The target was a plasmid stabilization system protein from candidate-phyla bacteria. Its site was a largely helical surface, with a small contribution from one strand, where aromatic and aliphatic side chains lay among charged ones.

Target sequence: MELRFRESAVVDVRTFVTSYIEGFFELYSDTGIWSEDAILQNVFSNGEKLFRDLYDAIEMQLSGSRVLGRKKLDRGWYECRFRSGTRLIIVYYSEDKKARIRWIESMHIERKPIIF

Starting antibody Fv: VH: DVQLQESGPSLVKPSQTLSLTCSVTGDSITSDDWSWIRKFPGNRLEYMGYVAYFGFPIYNPSLKSRISITRDTSKNQYYLDLNSVTTEDTATYYCANLKNDYWGQGTLVTVSA VL: DIVLTQSPATLSVTPGNSVSLSCRASQSKLVLKHWYQQKSHESPRLLIKYTSTRESGIPSRFSGSGSGTDFTLSINSVETEDFGMYFCQQDGVFTSTFGGGTKLEIK

Structure prediction before any mutation:
Amino acid sequence: MELRFRESAVVDVRTFVTSYIEGFFELYSDTGIWSEDAILQNVFSNGEKLFRDLYDAIEMQLSGSRVLGRKKLDRGWYECRFRSGTRLIIVYYSEDKKARIRWIESMHIERKPIIF
Amino acid sequence: DVQLQESGPSLVKPSQTLSLTCSVTGDSITSDDWSWIRKFPGNRLEYMGYVAYFGFPIYNPSLKSRISITRDTSKNQYYLDLNSVTTEDTATYYCANLKNDYWGQGTLVTVSA
Amino acid sequence: DIVLTQSPATLSVTPGNSVSLSCRASQSKLVLKHWYQQKSHESPRLLIKYTSTRESGIPSRFSGSGSGTDFTLSINSVETEDFGMYFCQQDGVFTSTFGGGTKLEIK
């Protein structure tokens, strides 16, 4: 199955990663030790890694022909819950079986306290 | 030597889909993020979006779901599709790798009846 | 919703004189700041990244500065090859905004 992301799912990922980056930026800024640009370069790098790790986890869990542990919802949607490391991820998706496309409709990504 | 080259039609009619190809040589498109940027006749630049190195597309919200950026890793190409075009979409379109400052030469696309 | 305003729109200068190009943003949260040059019939070229870091191969007469919503490109002793368009950029984690450009032209 080919994975494709609805705009709502893209917004969910962007919002989560942006919030994560913002938390680290505020924490580093409160120390007063580092310049703004140095902090931004570091937190953007960490955000890119988080973005990649989320995508890899979703692809690993949802790109196959069969999705283990899925829960059928109303109107042809499914729920899949899994962990990437310690972080719970919940994905809501639909399938276009003729096109062999699994549409990621939205997701929830567990927020964790920021730990250095 | 990484090189990017845009290709596609130079003239598109209103309401149709503008489709462009960026051919990349000298590096794999799976090693980095690849963007589309356009320059309007008044010299204003607009960042349109990118496809991440792992295949995930990110779009400028201003394009209101009219945009699709896809890739074909076997051809080492990535693509821009912009649907429902108007004369306001007349611009020079660039493919780019902004991280390394690699740009295509640009291709002018005119939208007119 | 981010708007970058570059001023002036056109800057006429005699070679040998120094100039400053201004970029003002409507907001500046979680963005990196860059400057690009585009000469006639060429693609854009990165000059300054991260507000003040010159890209490799860029002459030392180019410098960048700024904080918050305002950042500036300075060119000391403008040379004839410097004429063209200059664009500022705010680079966010997922998307970017370019300024409207400043045309640097011979007086």
């Amino acid at each position: 199955m080919e994975l494709r992301f609805r705009e709502s799912a893209v917004v969910d990922v962007r919002t989560f990663v942006t919030s994560y980056i913002e938390g680290f930026f505020e924490l580093y800024s409160d120390t007063g030790i580092w310049s703004e640009d140095a902090i931004l370069q570091n937190v953007f790098s960490n955000g890119e890694k988080l973005f990649r790790d989320l995508y890899d986890a979703i692809e690993m869990q949802l790109s196959g022909s069969r999705v283990l542990g899925r829960k059928k919802l109303d109107r042809g949607w499914y729920e899949c819950r899994f962990r990437s490391g310690t972080r719970l991820i919940i994905v809501y998706y639909s399938e276009d079986k003729k096109a062999r496309i699994r549409w990621i409709e939205s997701m929830h990504i567990e927020r964790k306290p920021i730990i250095f | 030597d990484v090189q990017l080259q845009e290709s596609g039609p130079s003239l598109v009619k209103p309401s149709q889909t503008l489709s462009l190809t960026c051919s990349v040589t000298g590096d794999s498109i799976t090693s980095d993020d690849w963007s589309w940027i356009r320059k309007f006749p008044g010299n204003r630049l607009e960042y349109m979006g990118y496809v991440a190195y792992f295949g995930f597309p990110i779009y400028n919200p201003s394009l209101k779901s009219r945009i699709s950026i896809t890739r074909d890793t076997s051809k080492n190409q990535y693509y821009l599709d912009l649907n429902s075009v108007t004369t306001e979409d007349t611009a020079t379109y660039y493919c780019a790798n902004l991280k390394n400052d690699y740009w295509g030469q640009g291709t002018l696309v005119t939208v007119s009846a | 919703d981010i708007v970058l305003t570059q001023s002036p729109a056109t800057l006429s200068v005699t070679p040998g004189n120094s100039v400053s190009l201004s970029c003002r943003a409507s907001q500046s949260k979680l963005v990196l700041k860059h400057w690009y040059q585009q000469k006639s019939h060429e693609s854009p070229r990165l000059l300054i990244k991260y507000t003040s870091t010159r890209e490799s191969g860029i002459p030392s007469r180019f410098s960048g500065s700024g904080s918050g919503t305002d950042f500036t490109l300075s060119i000391n002793s403008v040379e004839t090859e410097d004429f063209g368009m200059y664009f500022c950029q705010q680079d966010g984690v997922f998307t970017s905004t370019f300024g409207g450009g400043t045309k640097l032209e011979i007086k």

All structures and binding effects here were computed, and none was tested experimentally. Antibody residues carry HC (heavy chain) or LC (light chain) and are numbered sequentially along each chain; unprefixed residues belong to the target.

The first variant changed HC tyrosine 53 to serine, HC phenylalanine 54 to lysine, LC leucine 30 to isoleucine and LC lysine 33 to arginine. In CDR-H2, HC Tyr53 had hydrogen-bonded to Arg52, and HC Phe54 had lain against Phe51, Arg52 and Tyr55. In CDR-L1, LC Leu30 had covered Ile21, Glu22 and Phe25, while LC Lys33 grazed Glu36. The set was predicted to weaken binding, and no reliable pose emerged. Losing two rings and placing a positive charge near Arg52 may have contributed.

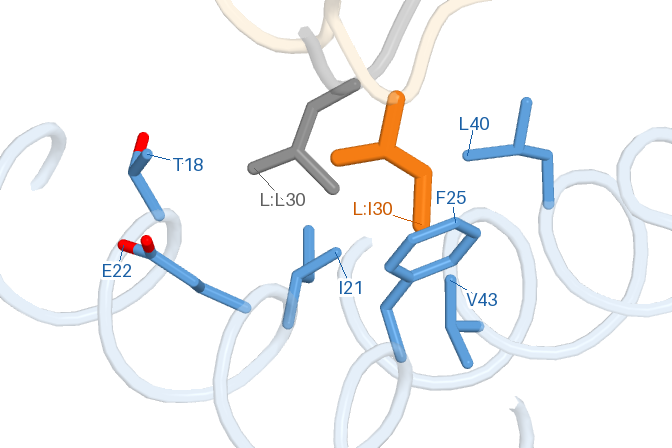
LC leucine 30 to isoleucine is overlaid on the earlier pose near Ile21, Glu22 and Phe25, with the old side chain gray, the new orange and target residues blue. Only one of the repeated predictions is pictured each time, with dashes for its possible hydrogen bonds; the description keeps to bonds found in a majority of the models.

Again from the start, LC leucine 30 to phenylalanine was paired with LC phenylalanine 94 to leucine, replacing a CDR-L3 ring that met Arg14, Val17 and Phe51. Predicted binding weakened. The antibody docked differently, with LC Phe30 near Phe5, Phe51 and Tyr55 and LC Leu94 on Phe44, suggesting that the original pair helped set its orientation.

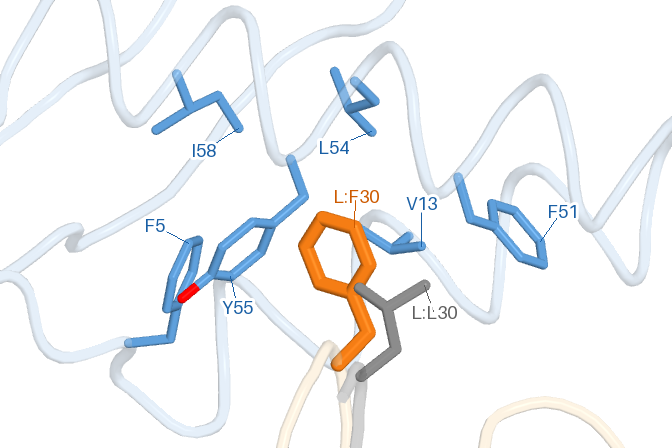
LC leucine 30 to phenylalanine appears near Phe5, Phe51 and Tyr55, with the old binder overlaid on the new pose.

Next came HC phenylalanine 54 to tyrosine, LC valine 31 to alanine and LC threonine 51 to alanine. The ring had contacted Phe51, Arg52 and Tyr55, the valine had brushed Leu40 and Phe44, and the CDR-L2 threonine had hydrogen-bonded to Asp37. Binding was predicted to weaken sharply. The pose was uncertain, but removing Asp37's hydroxyl partner was a plausible cost.

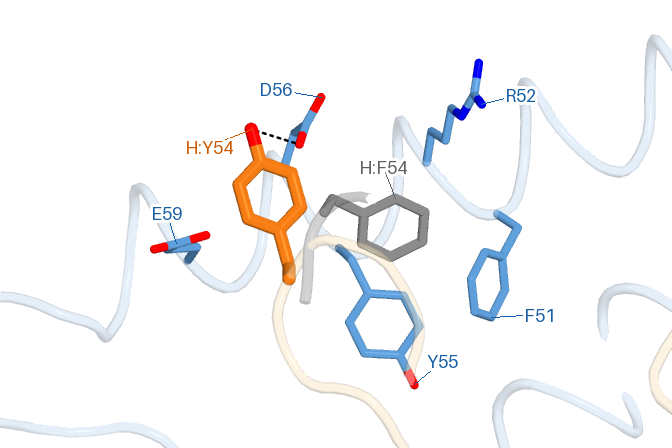
HC phenylalanine 54 to tyrosine is shown beside Phe51, Arg52 and Tyr55.

Another variant combined HC tyrosine 53 to phenylalanine, HC phenylalanine 54 to leucine, HC phenylalanine 56 to histidine and LC leucine 30 to asparagine. The three rings had together covered Phe5, Val10, Phe51, Arg52 and Tyr55, and the leucine the Phe25 patch. These mutations were predicted to weaken binding greatly and gave no dependable pose, perhaps because both chains lost hydrophobic contact at once.

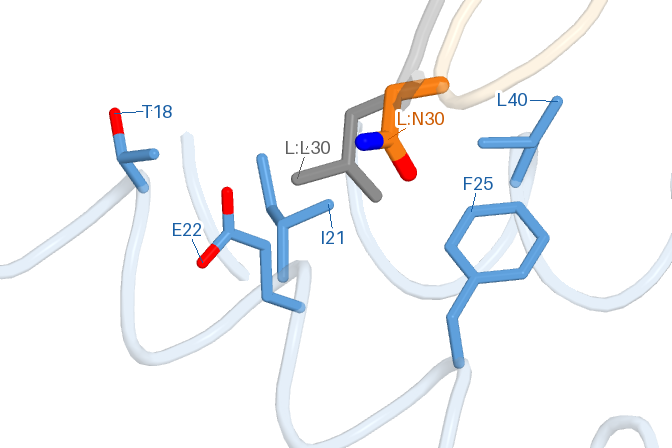
LC leucine 30 to asparagine is shown with Ile21, Glu22 and Phe25.

At the same two patches, HC phenylalanine 54 to tyrosine and HC phenylalanine 56 to asparagine joined LC leucine 30 to phenylalanine. This was predicted to strengthen binding and became the running best. HC Tyr54 rested on Val10, Phe51 and Tyr55, HC Asn56 hydrogen-bonded to the Phe5 backbone, and LC Phe30 lay against Glu22 and Phe25. Arg52 traded its bond with HC Tyr53 for one to the HC Ser31 backbone and a salt bridge with HC Asp32. Better polar pairing may have helped, though no mutation was isolated.

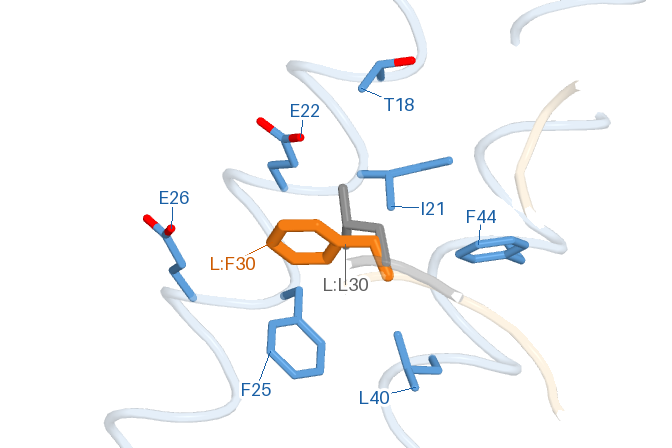
LC leucine 30 to phenylalanine is shown among Ile21, Glu22 and Phe25.

On that background came HC aspartate 33 to tyrosine, LC threonine 51 to alanine and LC aspartate 91 to glutamate. HC Asp33, in CDR-H1, had no stable partner, LC Thr51 bonded to Asp37, and LC Asp91 skimmed Phe44. Modeled binding became much weaker. HC Tyr33 only grazed Glu48 and Phe51, probably too little to repay the lost bonds from LC Thr51 and HC Ser31.

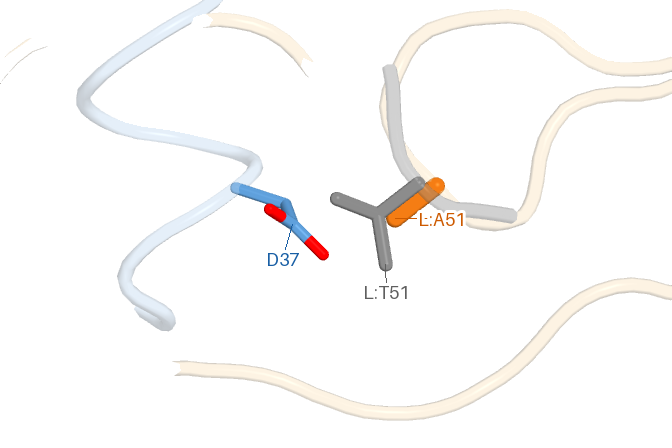
LC threonine 51 to alanine is shown opposite Asp37.

HC aspartate 33 to tyrosine was then paired with LC glycine 92 to arginine, where the glycine had scarcely reached Phe44. The pair was predicted to weaken binding severely. Neither larger side chain made firm contact, and Arg52 lost its links to HC Ser31 and HC Asp32, a likely cause.

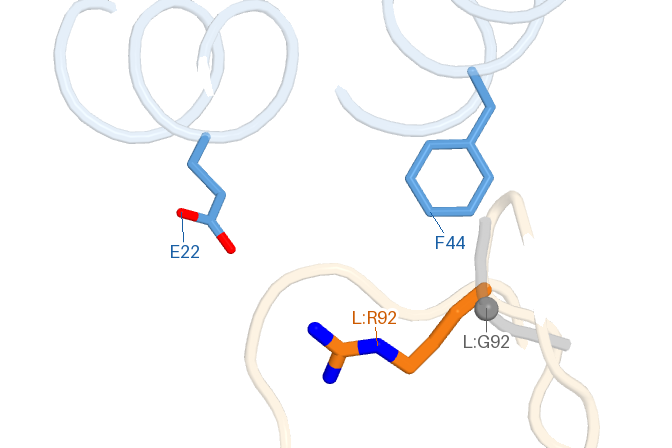
LC glycine 92 to arginine is shown with Glu22 and Phe44.

HC aspartate 33 to tyrosine also accompanied HC isoleucine 58 to alanine and LC phenylalanine 94 to leucine. The isoleucine had brushed Val10 and Arg14, and the phenylalanine had pressed against Arg14 and Phe51. Much weaker binding was predicted. LC Leu94 kept only Arg14, and Arg52 again lost both CDR-H1 links. New hydrogen bonds to Arg14 and Asp56 apparently could not compensate.

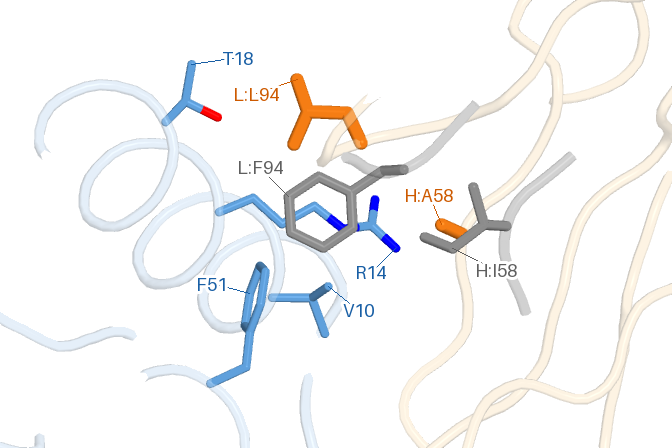
LC phenylalanine 94 to leucine and HC isoleucine 58 to alanine appear near Val10, Arg14 and Phe51.

The next mutations were HC serine 31 to leucine, LC phenylalanine 30 to valine, LC tyrosine 50 to tryptophan and LC phenylalanine 94 to tyrosine. The old residues had engaged, respectively, Arg52, the Phe25 patch, Gln41, and Arg14 with Phe51. Predicted binding fell steeply. With no trustworthy pose, the cause could not be assigned.

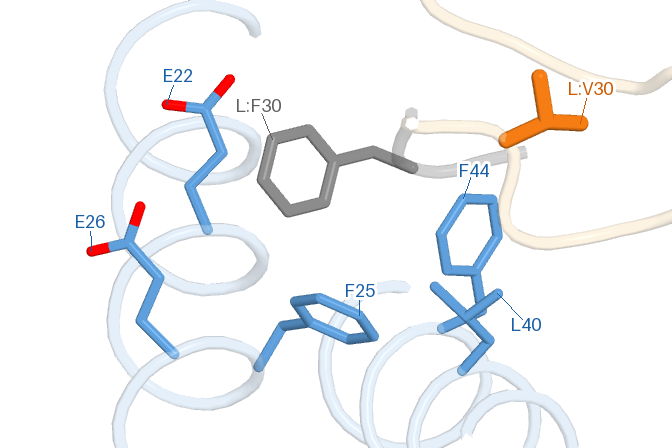
LC phenylalanine 30 to valine is overlaid on the earlier pose beside Glu22 and Phe25.

HC tyrosine 54 to phenylalanine, LC phenylalanine 30 to tryptophan and LC threonine 51 to isoleucine altered residues resting around Tyr55, Phe25 and Asp37, respectively. Together they were predicted to weaken binding greatly. LC Trp30 added Ile21, but HC Phe54 retained only Tyr55 and the Arg52 salt bridge disappeared. LC Ile51 put a nonpolar group against Asp37, probably a poor match even though LC Ser52 took over the hydrogen bonding.

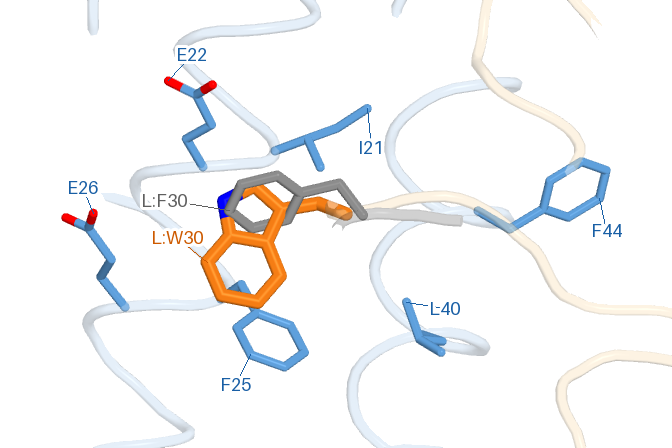
LC phenylalanine 30 to tryptophan is shown against Ile21, Glu22 and Phe25.

A further variant combined HC aspartate 33 to tyrosine, HC isoleucine 58 to alanine, LC aspartate 91 to glutamate and LC glycine 92 to arginine. None of the old residues had more than glancing contact. Binding was predicted to strengthen, and all four were carried forward. HC Tyr33 now leaned on and hydrogen-bonded to Glu48, HC Tyr50 bonded to Arg14, and LC Lys29 formed a salt bridge with Glu26. A neutral donor should suit Glu48 better than another acid, but each mutation had appeared in a losing variant, so the benefit seemed to depend on the combination, which also preserved the Arg52 links.

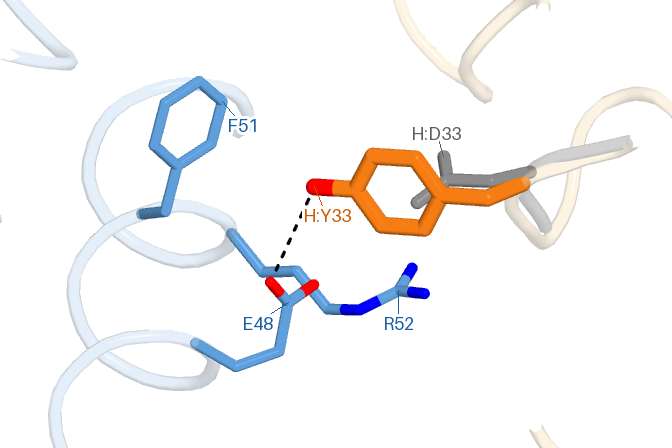
HC aspartate 33 to tyrosine is shown with Glu48, Phe51 and Arg52.

LC glutamate 91 to leucine and LC phenylalanine 94 to glutamate followed. The former residue had grazed Phe44, and the latter had met Arg14, Val17 and Phe51. Predicted binding was essentially unchanged, so the running best stayed. LC Glu94 formed a salt bridge with Arg14, possibly offsetting the lost hydrophobic contacts and Glu26 salt bridge.

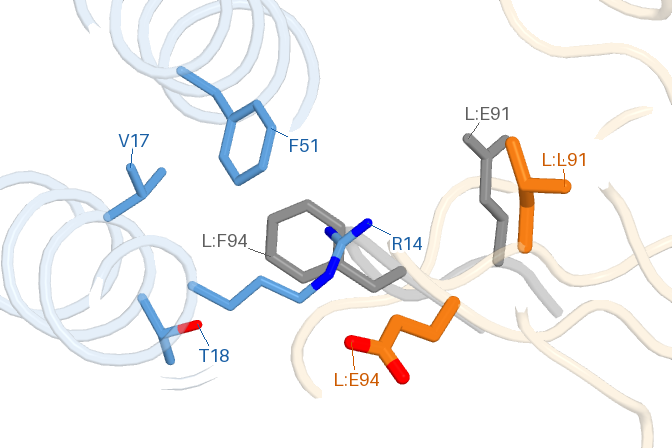
LC phenylalanine 94 to glutamate and LC glutamate 91 to leucine appear with Arg14, Val17 and Phe51.

HC serine 31 to arginine came with two reversions, HC asparagine 56 to phenylalanine and LC phenylalanine 30 to leucine. The serine backbone had bonded to Arg52, the asparagine had bonded to the Phe5 backbone, and the ring had covered Glu22 and Phe25. The variant was predicted to weaken binding sharply. HC Arg31 found no stable partner, perhaps repelled by Arg52, and HC Phe56 touched Arg6, Glu7 and Val10 without the hydrogen bond. LC Leu30 kept the ring's partners.

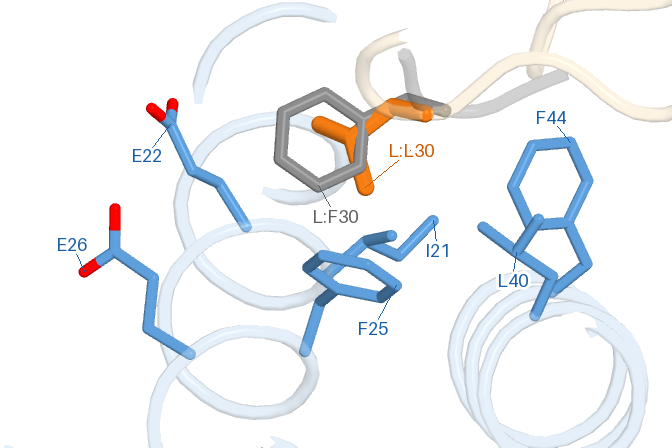
LC phenylalanine 30 to leucine is shown beside Glu22 and Phe25.

HC proline 57 to phenylalanine and LC valine 31 to alanine replaced marginal contacts, the proline's with Glu7 and Arg14 and the valine's with Leu40 and Phe44. Stronger binding was predicted, making this the running best. HC Phe57 lay against Glu7 and Val10 and bonded to Arg14 through its backbone. HC Tyr33 gained Phe51 and HC Tyr54 bonded to Asp56, although HC Ser31 and HC Tyr50 lost their hydrogen bonds. LC Ala31 remained peripheral. The added packing plausibly helped, but the two mutations were not separated.

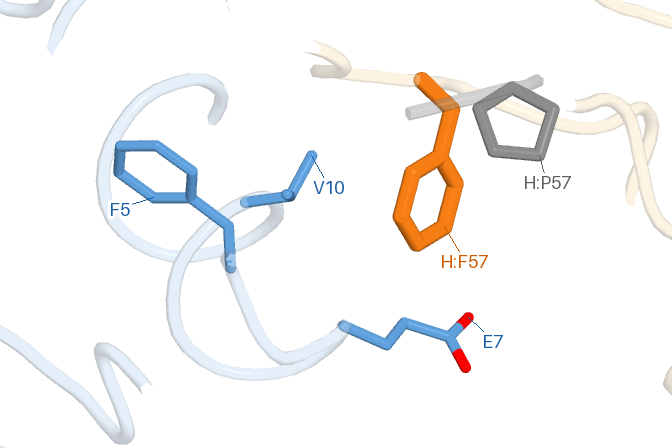
HC proline 57 to phenylalanine is shown near Phe5, Glu7 and Val10.

Then came HC tyrosine 50 to phenylalanine and HC tyrosine 53 to leucine. HC Tyr50 had only skimmed Arg14 and Phe51, whereas HC Tyr53 had covered Phe51, Arg52 and Tyr55 and bonded to Glu48 and the Arg52 backbone. The pair was predicted to weaken binding severely. HC Phe50 made no lasting contact, HC Leu53 touched only Arg52, and HC Tyr33 also lost its Glu48 bond, suggesting that the tyrosines worked as a network.

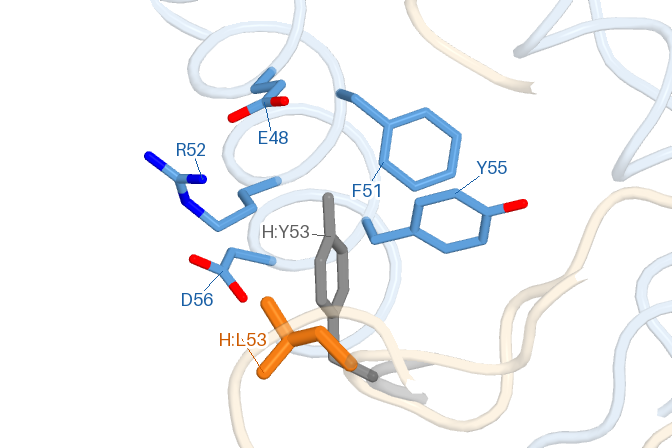
HC tyrosine 53 to leucine is shown among Glu48, Phe51, Arg52 and Tyr55.

Another variant changed HC phenylalanine 57, HC alanine 58, LC leucine 32 and LC tyrosine 50 each to valine. The HC pair had covered Glu7, Val10 and Arg14, and the LC pair Leu40, Gln41 and Phe44. Computed binding weakened greatly. Both HC valines merely brushed Arg14, LC Val32 kept only Phe44, and LC Val50 still met Gln41. Valine probably lacked the reach of the larger residues, and HC Tyr53 also lost much of its contact.

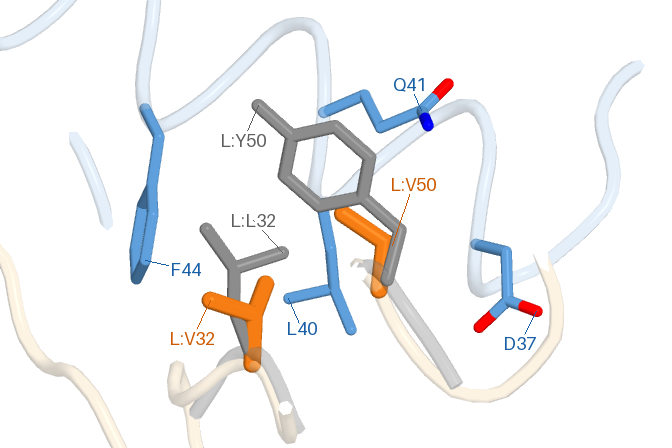
LC leucine 32 to valine and LC tyrosine 50 to valine appear beside Leu40, Gln41 and Phe44.

HC phenylalanine 57 to serine, LC tyrosine 50 to tryptophan and LC phenylalanine 94 to isoleucine replaced rings lying, respectively, on Glu7 and Val10, on Gln41, and on Arg14, Val17 and Phe51. Far weaker binding was predicted. LC Trp50 kept Gln41, but HC Ser57 only grazed Val10 and LC Ile94 held only Arg14, making lost aromatic packing the likely reason.

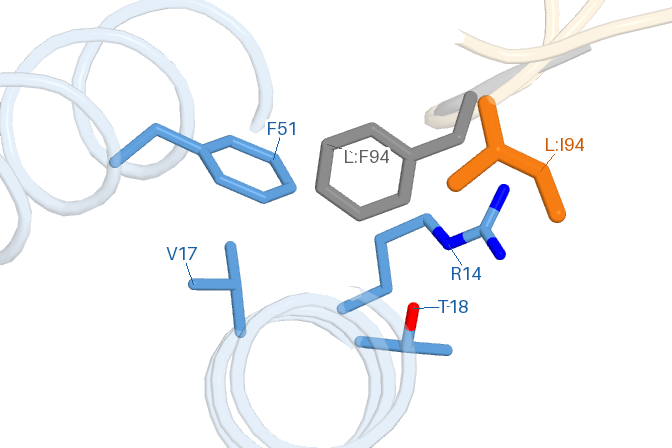
LC phenylalanine 94 to isoleucine is shown with Arg14, Val17 and Phe51.

The overall best was the variant that introduced HC Phe57 and LC Ala31, having inherited HC Tyr33, HC Tyr54, HC Asn56, HC Ala58, LC Phe30, LC Glu91 and LC Arg92. Its interface was modeled with confidence, and it was predicted to bind far more strongly than the start.

Final sequence: VH: DVQLQESGPSLVKPSQTLSLTCSVTGDSITSDYWSWIRKFPGNRLEYMGYVAYYGNFAYNPSLKSRISITRDTSKNQYYLDLNSVTTEDTATYYCANLKNDYWGQGTLVTVSA VL: DIVLTQSPATLSVTPGNSVSLSCRASQSKFALKHWYQQKSHESPRLLIKYTSTRESGIPSRFSGSGSGTDFTLSINSVETEDFGMYFCQQERVFTSTFGGGTKLEIK

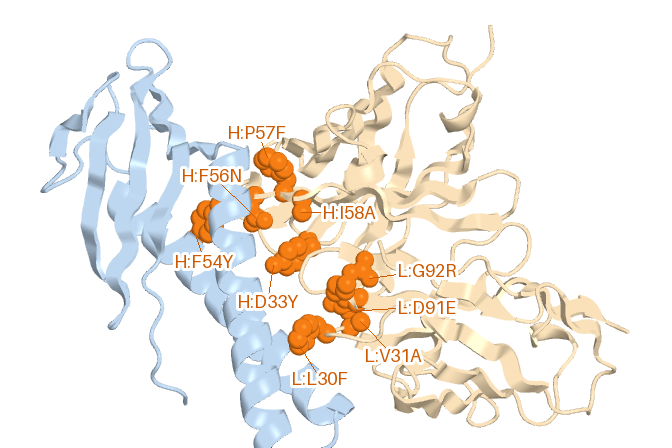
The whole final complex shows the target in pale blue and the binder in pale orange, with side chains that differ from the start as orange spheres.

The predictions favored aromatic cover of the Phe51 and Tyr55 surface, with hydrogen bonds to the charged residues around it. Tyrosines at HC 33, 53 and 54 supplied both, pairing with Glu48 and Asp56. Phenylalanine suited HC 57 by Val10, alongside the smaller HC Asn56 and HC Ala58. The favored light chain placed phenylalanine at LC 30 against Phe25, aliphatic residues at LC 32 and 93 against Phe44, tyrosine at LC 50 against Gln41, and a hydroxyl at LC 51 for Asp37. LC 94 suited phenylalanine, although glutamate paired with Arg14 was tolerated alongside LC Leu91. The predictions generally disfavored variants that stripped rings from HC 53, 54 or 57, made LC 51 nonpolar or LC 94 aliphatic, or put positive charge near Arg52. Because mutations always came in groups, these preferences were best supported as combinations.